Researcher: The target is an ESAT-6-like protein from Nocardia, possibly just one domain of it. Its site is a long helical surface of hydrophobic side chains flanked by polar and charged ones.

Target sequence: MALTSLGGGSDAVGLEAGGISKVVSDLQDAITNLRNSVNQIDQAAQDAKNGWKGQASDKFNQVADAWNDEAKDLNQKLNAFSEAVDQGSKQLQSMDEV

Starting minibinder, two helices joined by a loop: KKKKKKKKEKKKEKKAEKKLKKSRKTLKNHTKKLLDKLEDQVKILEKKISSKEDEKIKREADDVIRTADKLMKLFEEFLELMEEDD

Computed backbone of the complex, before any changes:
Amino acid sequence: MALTSLGGGSDAVGLEAGGISKVVSDLQDAITNLRNSVNQIDQAAQDAKNGWKGQASDKFNQVADAWNDEAKDLNQKLNAFSEAVDQGSKQLQSMDEV
Amino acid sequence: KKKKKKKKEKKKEKKAEKKLKKSRKTLKNHTKKLLDKLEDQVKILEKKISSKEDEKIKREADDVIRTADKLMKLFEEFLELMEEDD
Repeated sequence: MALTSLGGGSDAVGLEAGGISKVVSDLQDAITNLRNSVNQIDQAAQDAKNGWKGQASDKFNQVADAWNDEAKDLNQKLNAFSEAVDQGSKQLQSMDEV
Repeated sequence: KKKKKKKKEKKKEKKAEKKLKKSRKTLKNHTKKLLDKLEDQVKILEKKISSKEDEKIKREADDVIRTADKLMKLFEEFLELMEEDD
């Protein structure tokens, strides 16, 4: 009798982990695209000698610094989230082992 | 000579300002599309996680959403600074 093996739960867990990995990758791509957008604006402002004058330059630097901090934090949170999902999957498999 | 150079420099300045304004609009539209994509992926993630009831996974997902919202607010702040030229 293979009553317990008919559940197929290990395959479902594998598919969900793969789907979460894709979501994490898509979020990390969005961070990269936002960083590229900030760089494009900075380049356009440098090309336009009047783009960043005085107080506007200081405020842009403040926003850029905050962006770098938040982007780093988001990447760490994405890694922690991916780890939490992986740990949950391993704990389910460990409980099935007899 | 100086007057001609100053006029040419002023024309170059105006062209660069138009380019910067166009770049700000493109960034705003791009950021809105990225935010929509982030929201869609978070919804998919919440659906996949809601059946697991793991409190740590739900908390980490919320931290991701909150940080993404902070990034969006930083772009809005930048766009408002760019509009202060007028």

Modeller: The structures are computed, and every effect on binding is a judgement from a model's assessment of the interface, not a measurement. Each mutant is compared with the incumbent, the best design so far.

Researcher: What about His30→Ala, Glu60→Met and Thr67→Trp in the binder?

Modeller: His30 grazes target Ser37, Glu60 rests on target Ala80 and Phe81, and Thr67 on target Leu74. The mutant is expected to be a weaker binder. It cannot be placed reliably, and no one substitution can be blamed.

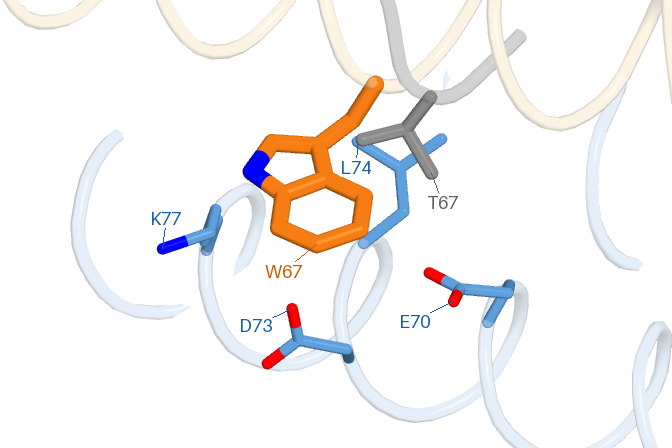
Thr67→Trp near target Glu70, Asp73, Leu74 and Lys77, with the old side chain gray, the new orange and target residues blue. The close-ups each come from a single predicted structure, whose polar contacts are dashed; some don't hold up in repeat predictions, and the text doesn't count them.

Researcher: And Leu71→Ala?

Modeller: Binder Leu71 lies against target Trp67, Glu70 and Ala71. A weaker binder is expected, with no dependable pose. Alanine probably leaves a hydrophobic gap beside the tryptophan.

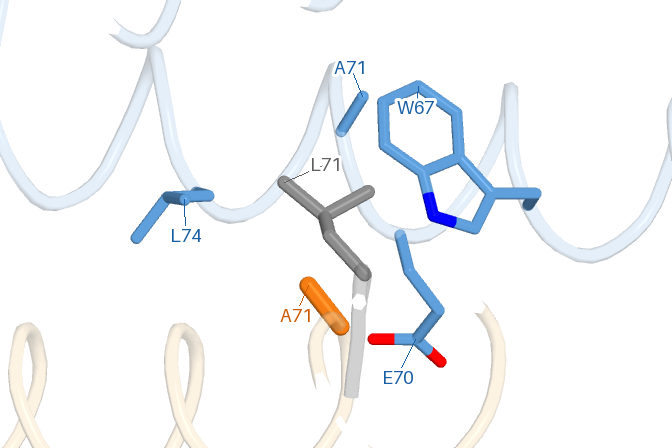
Leu71→Ala near target Trp67, Glu70, Ala71 and Leu74.

Researcher: How does Phe78→Met fare?

Modeller: The binder's ring contacts target Ile41, Trp52 and Phe60. This mutant is expected to be a stronger binder and becomes the incumbent. Methionine reaches target Phe60, Val63, Ala64 and Trp67, perhaps because a flexible chain fits between those aromatics better than a rigid ring.

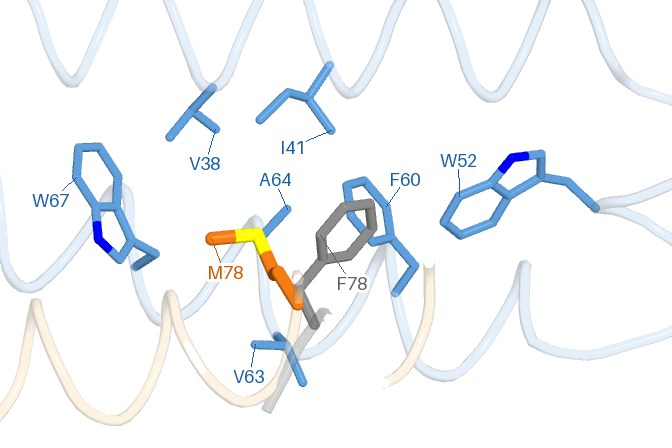
Phe78→Met among target Ile41, Trp52, Phe60, Val63 and Trp67.

Researcher: What of Thr31→Gln, Leu38→Asn and Thr67→Gln?

Modeller: Thr31 brushes target Leu34 and Ser37, and Leu38 target Leu27, Ala30 and Leu34. Thr67 touches target Leu74 and hydrogen-bonds to target Lys77. The expectation is a comparable binder, so the incumbent stays. Gln31 and Asn38 remain marginal, while Gln67 hydrogen-bonds to target Glu70. Exposed hydrogen bonds may gain little over those with water.

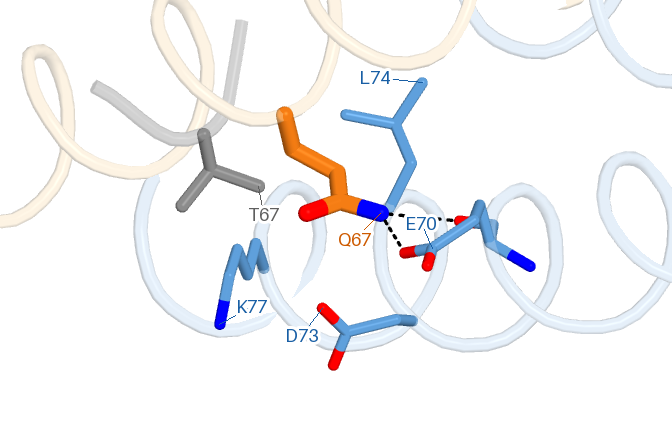
Thr67→Gln beside target Glu70, Asp73, Leu74 and Lys77.

Researcher: Suppose the binder takes Leu20→Arg, Lys52→Trp and Leu81→Val.

Modeller: Leu20 skims target Ala48, Lys52 has no lasting partner, and Leu81 meets target Lys59 and Phe60. It is expected to bind about as well, and is not kept. In a shifted pose, Trp52 finds target Val23 and Leu27, Val81 retains Phe60, and Arg20 makes no consistent contact. Gains and losses may cancel.

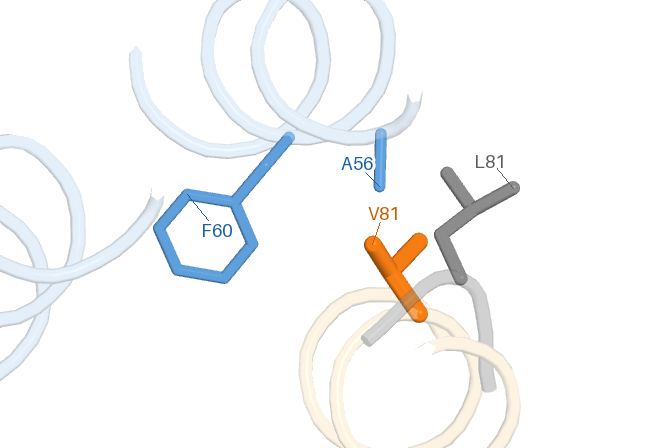
Leu81→Val near target Ala56 and Phe60, with the old binder overlaid on the new pose.

Researcher: And Leu20→Phe, Lys48→Leu and Glu60→Asp?

Modeller: Leu20 again only skims target Ala48, the loop's Lys48 lies on target Ile20, and Glu60 on target Ala80 and Phe81. An equivalent binder is expected, leaving the incumbent in place. Phe20 covers target Ala44 and Ala45, Leu48 just reaches target Ile20 and Leu92, and Asp60 keeps the same partners. Closer packing at one spot may offset looser packing at another.

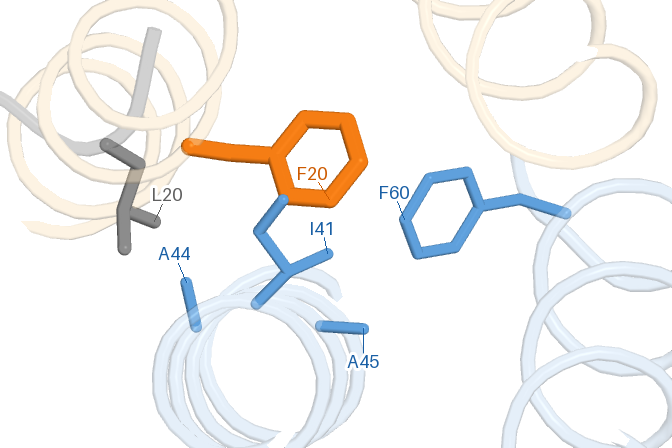
Leu20→Phe near target Ile41, Ala44, Ala45 and Phe60, with the old binder overlaid on the new pose.

Researcher: What comes of His30→Leu, Leu81→Thr and Asp85→Leu?

Modeller: His30 has slight contact with target Ser37, as does Asp85 with target Trp52, while Leu81 sits on target Lys59 and Phe60. The result is expected to be a much stronger binder, and all three carry forward. Leu30 settles on target Asn33 and Leu34, Leu85 on target Trp52, Ala56 and Ser57, and Thr81 keeps its predecessor's partners. The leucines plausibly extend the hydrophobic face, though neither is tested alone.

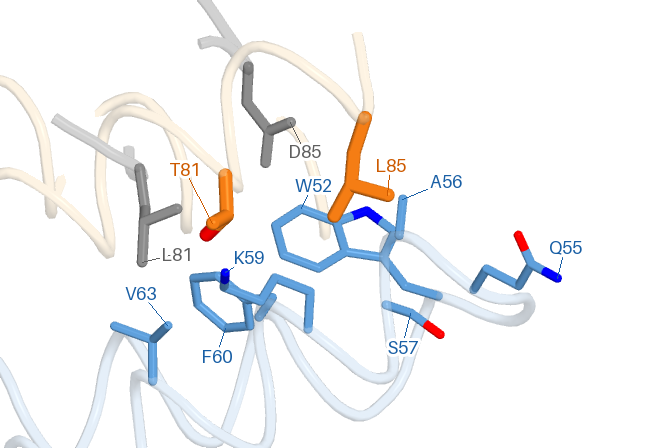
Leu81→Thr and Asp85→Leu beside target Trp52, Ala56, Ser57, Lys59 and Phe60.

Researcher: What does Ala61→Gly do?

Modeller: Binder Ala61 presses against target Phe81. A much weaker binder is expected. Glycine hardly reaches the ring, the pose moves, and binder Lys12, Ala16 and Lys19 lose contacts with target Asp47 or Ala44. Removing the methyl probably costs both packing and helix stability.

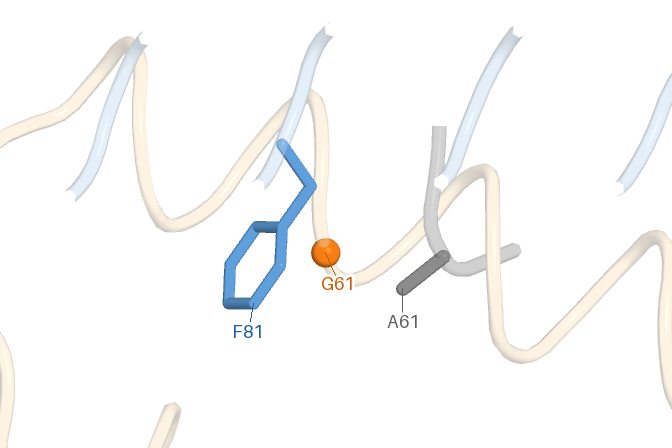
Ala61→Gly opposite target Phe81.

Researcher: And Lys48→Ile?

Modeller: Binder Lys48 forms a salt bridge with target Glu16 and leans on target Leu92. This is expected to be a far weaker binder. Isoleucine touches target Ile20 and Leu92 but cannot pair with glutamate. Leucine is tolerated here in an earlier combination, so charge may not be the whole explanation; isoleucine's branching near the backbone may strain the loop.

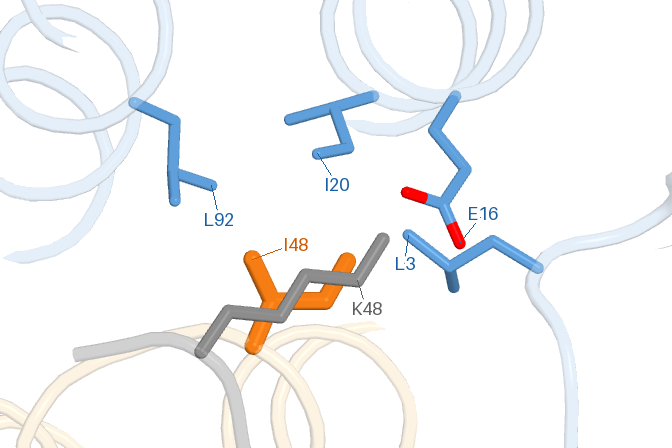
Lys48→Ile near target Glu16, Ile20 and Leu92.

Researcher: How about Asp63→Trp, Thr67→Ala and Ala68→Ile?

Modeller: Asp63 contacts target Lys77, Thr67 spans target Glu70, Asp73 and Leu74, and Ala68 only grazes that leucine. A stronger binder is expected, and it takes over as incumbent. Trp63 lies on Lys77, Ala67 keeps Leu74, and Ile68 bridges target Leu34 and Leu74. Binder Lys12 also gains a salt bridge to target Asp47. Filling the space between the leucines may help, but the credit belongs to the set.

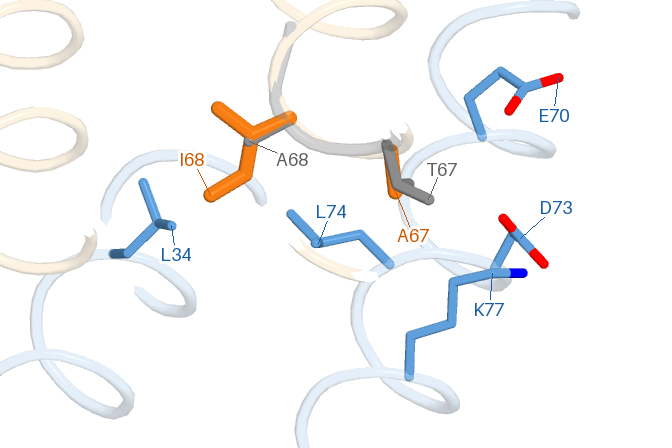
Thr67→Ala and Ala68→Ile near target Leu34, Glu70, Asp73 and Leu74.

Researcher: What happens with Leu27→Ile, Lys70→Arg and Leu74→Lys?

Modeller: Leu27 sits on target Ile41, Lys70 brushes target Glu70, and Leu74 covers target Ala66, Trp67 and Glu70. The mutant is expected to be a similar binder, so the incumbent holds. Ile27 adds target Leu34, Arg70 forms a salt bridge with Glu70, and Lys74 lies along target Val63, Ala66 and Trp67. The new bridge might offset the loss of a hydrophobic leucine.

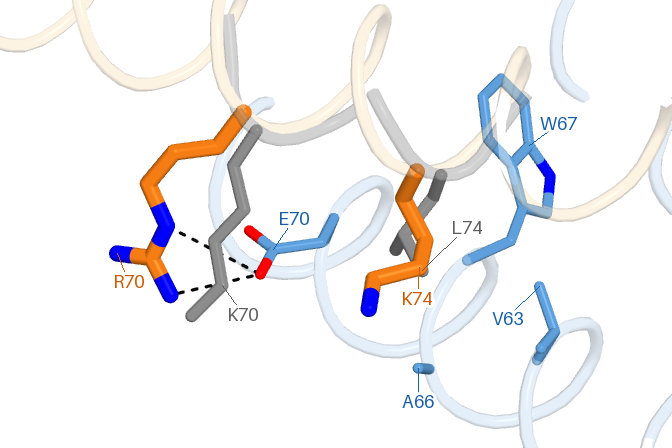
Leu74→Lys and Lys70→Arg beside target Val63, Ala66, Trp67 and Glu70.

Researcher: And Leu27→Ile with Lys48→Ile and Ala61→Gly?

Modeller: The original residues touch target Ile41, Leu92 and Phe81, respectively. Together these are expected to give a much weaker binder. The pose changes: Ile27 leaves Ile41, Ile48 moves to target Val23 and Leu27, and Gly61 scarcely meets Phe81. The latter two substitutions are each unfavorable alone and probably account for the decline.

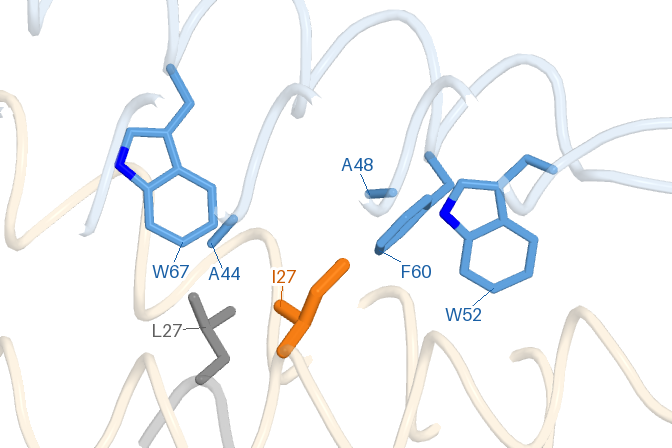
Leu27→Ile near target Ala44, Ala48 and Phe60, with the old binder overlaid on the new pose.

Researcher: What about Ser23→Asn?

Modeller: Binder Ser23 nestles against target Ile41. The expectation is a far weaker binder. Asparagine still touches Ile41, but binder Lys12 loses its bridge to target Asp47, and binder Ala16 comes off target Ala44. The larger polar side chain may push that stretch of helix away.

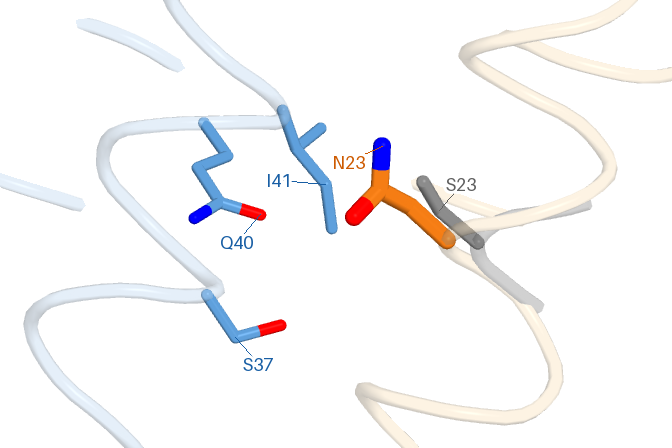
Ser23→Asn beside target Ser37, Gln40 and Ile41.

Researcher: And Leu74→Lys by itself?

Modeller: Binder Leu74 covers target Ala66, Trp67 and Glu70. Alone, the substitution is expected to make a much weaker binder. Lysine keeps Ala66 and Trp67, but the pose slips and binder Lys12 parts from target Asp47. A charge probably suits this patch poorly. Arg70 or Ile27 may compensate in the earlier combination, though the contacts do not settle which.

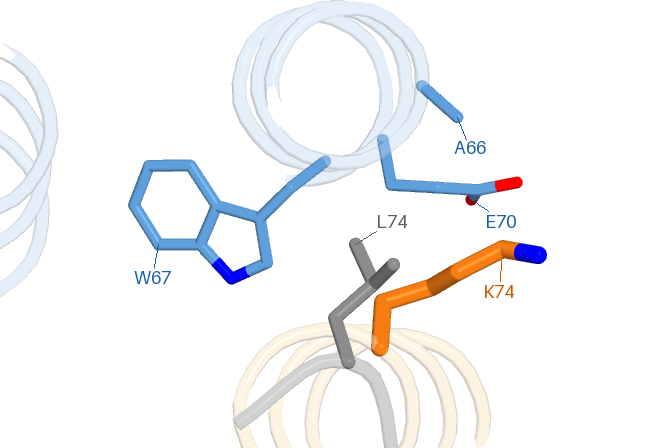
Leu74→Lys near target Ala66, Trp67 and Glu70, with the old binder overlaid on the new pose.

Researcher: What does Leu27→Ile do alone?

Modeller: Binder Leu27 rests on target Ile41. The mutant is expected to be neither a stronger nor a weaker binder, and the incumbent remains. Isoleucine keeps Ile41 and adds target Leu34 and Trp67. Either hydrophobic shape seems to serve, so extra contacts need not mean improvement.

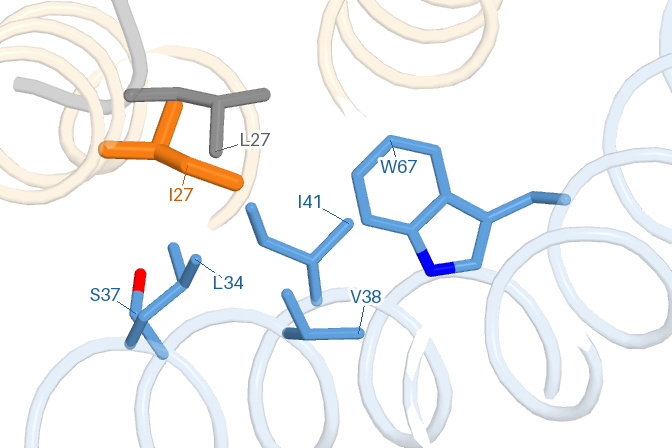
Leu27→Ile among target Leu34, Val38, Ile41 and Trp67.

Researcher: And Lys48→Ile, Lys52→Val and Ile68→Ser?

Modeller: Lys48 leans on target Leu92, Lys52 has no regular partner, and Ile68 joins target Leu34 and Leu74. A far weaker binder is expected, with no trustworthy placement. Ile48 is already unfavorable alone, and serine probably gives up useful hydrophobic packing, but their shares and valine's cannot be separated.

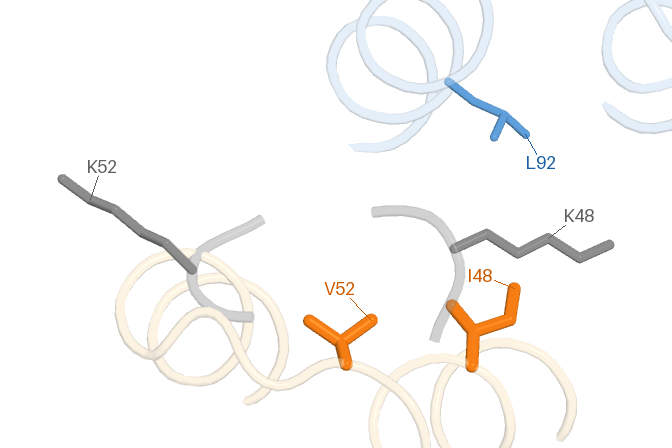
Lys48→Ile and Lys52→Val with target Leu92, the mutant overlaid on the earlier design's pose.

Researcher: Which design comes out best?

Modeller: The one carrying His30→Leu, Asp63→Trp, Thr67→Ala, Ala68→Ile, Phe78→Met, Leu81→Thr and Asp85→Leu. It is expected to be a much stronger binder than the start, and its interface is confidently predicted.

Its sequence: KKKKKKKKEKKKEKKAEKKLKKSRKTLKNLTKKLLDKLEDQVKILEKKISSKEDEKIKREADWVIRAIDKLMKLFEEMLETMEELD

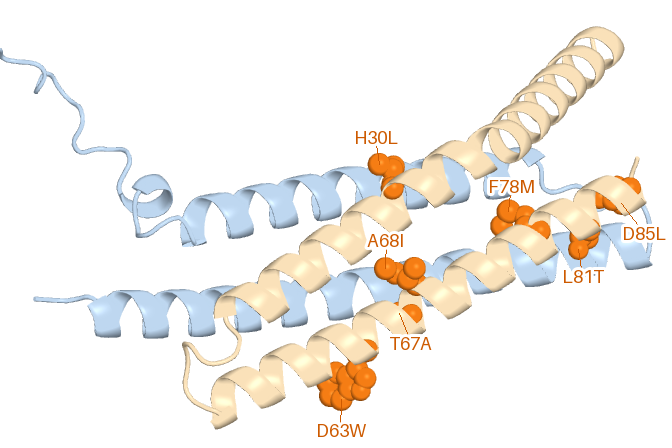
The whole final complex, with the target pale blue, the binder pale orange and side chains that differ from the start as orange spheres.

Researcher: So what does this target want from a binder?

Modeller: The predictions favor a long hydrophobic face. Single substitutions support binder Leu71 and Leu74 against target Trp67, and a flexible Met78 between target Phe60 and Trp67. Binder position 27 accepts leucine or isoleucine against target Ile41. With evidence only from combinations, they also favor binder Leu30 and Ile68 around target Leu34, Trp63 on target Lys77, and Leu85 near target Ala56 and Phe60, alongside the small Ala67 and Thr81.

Close fits appear to need small side chains: binder Ser23 against target Ile41, and Ala61 against target Phe81. Lysine is favored at loop position 48, and the best design pairs binder Lys12 with target Asp47. The predictions argue against asparagine at binder position 23, isoleucine at 48, glycine at 61, alanine at 71 and lysine introduced alone at 74.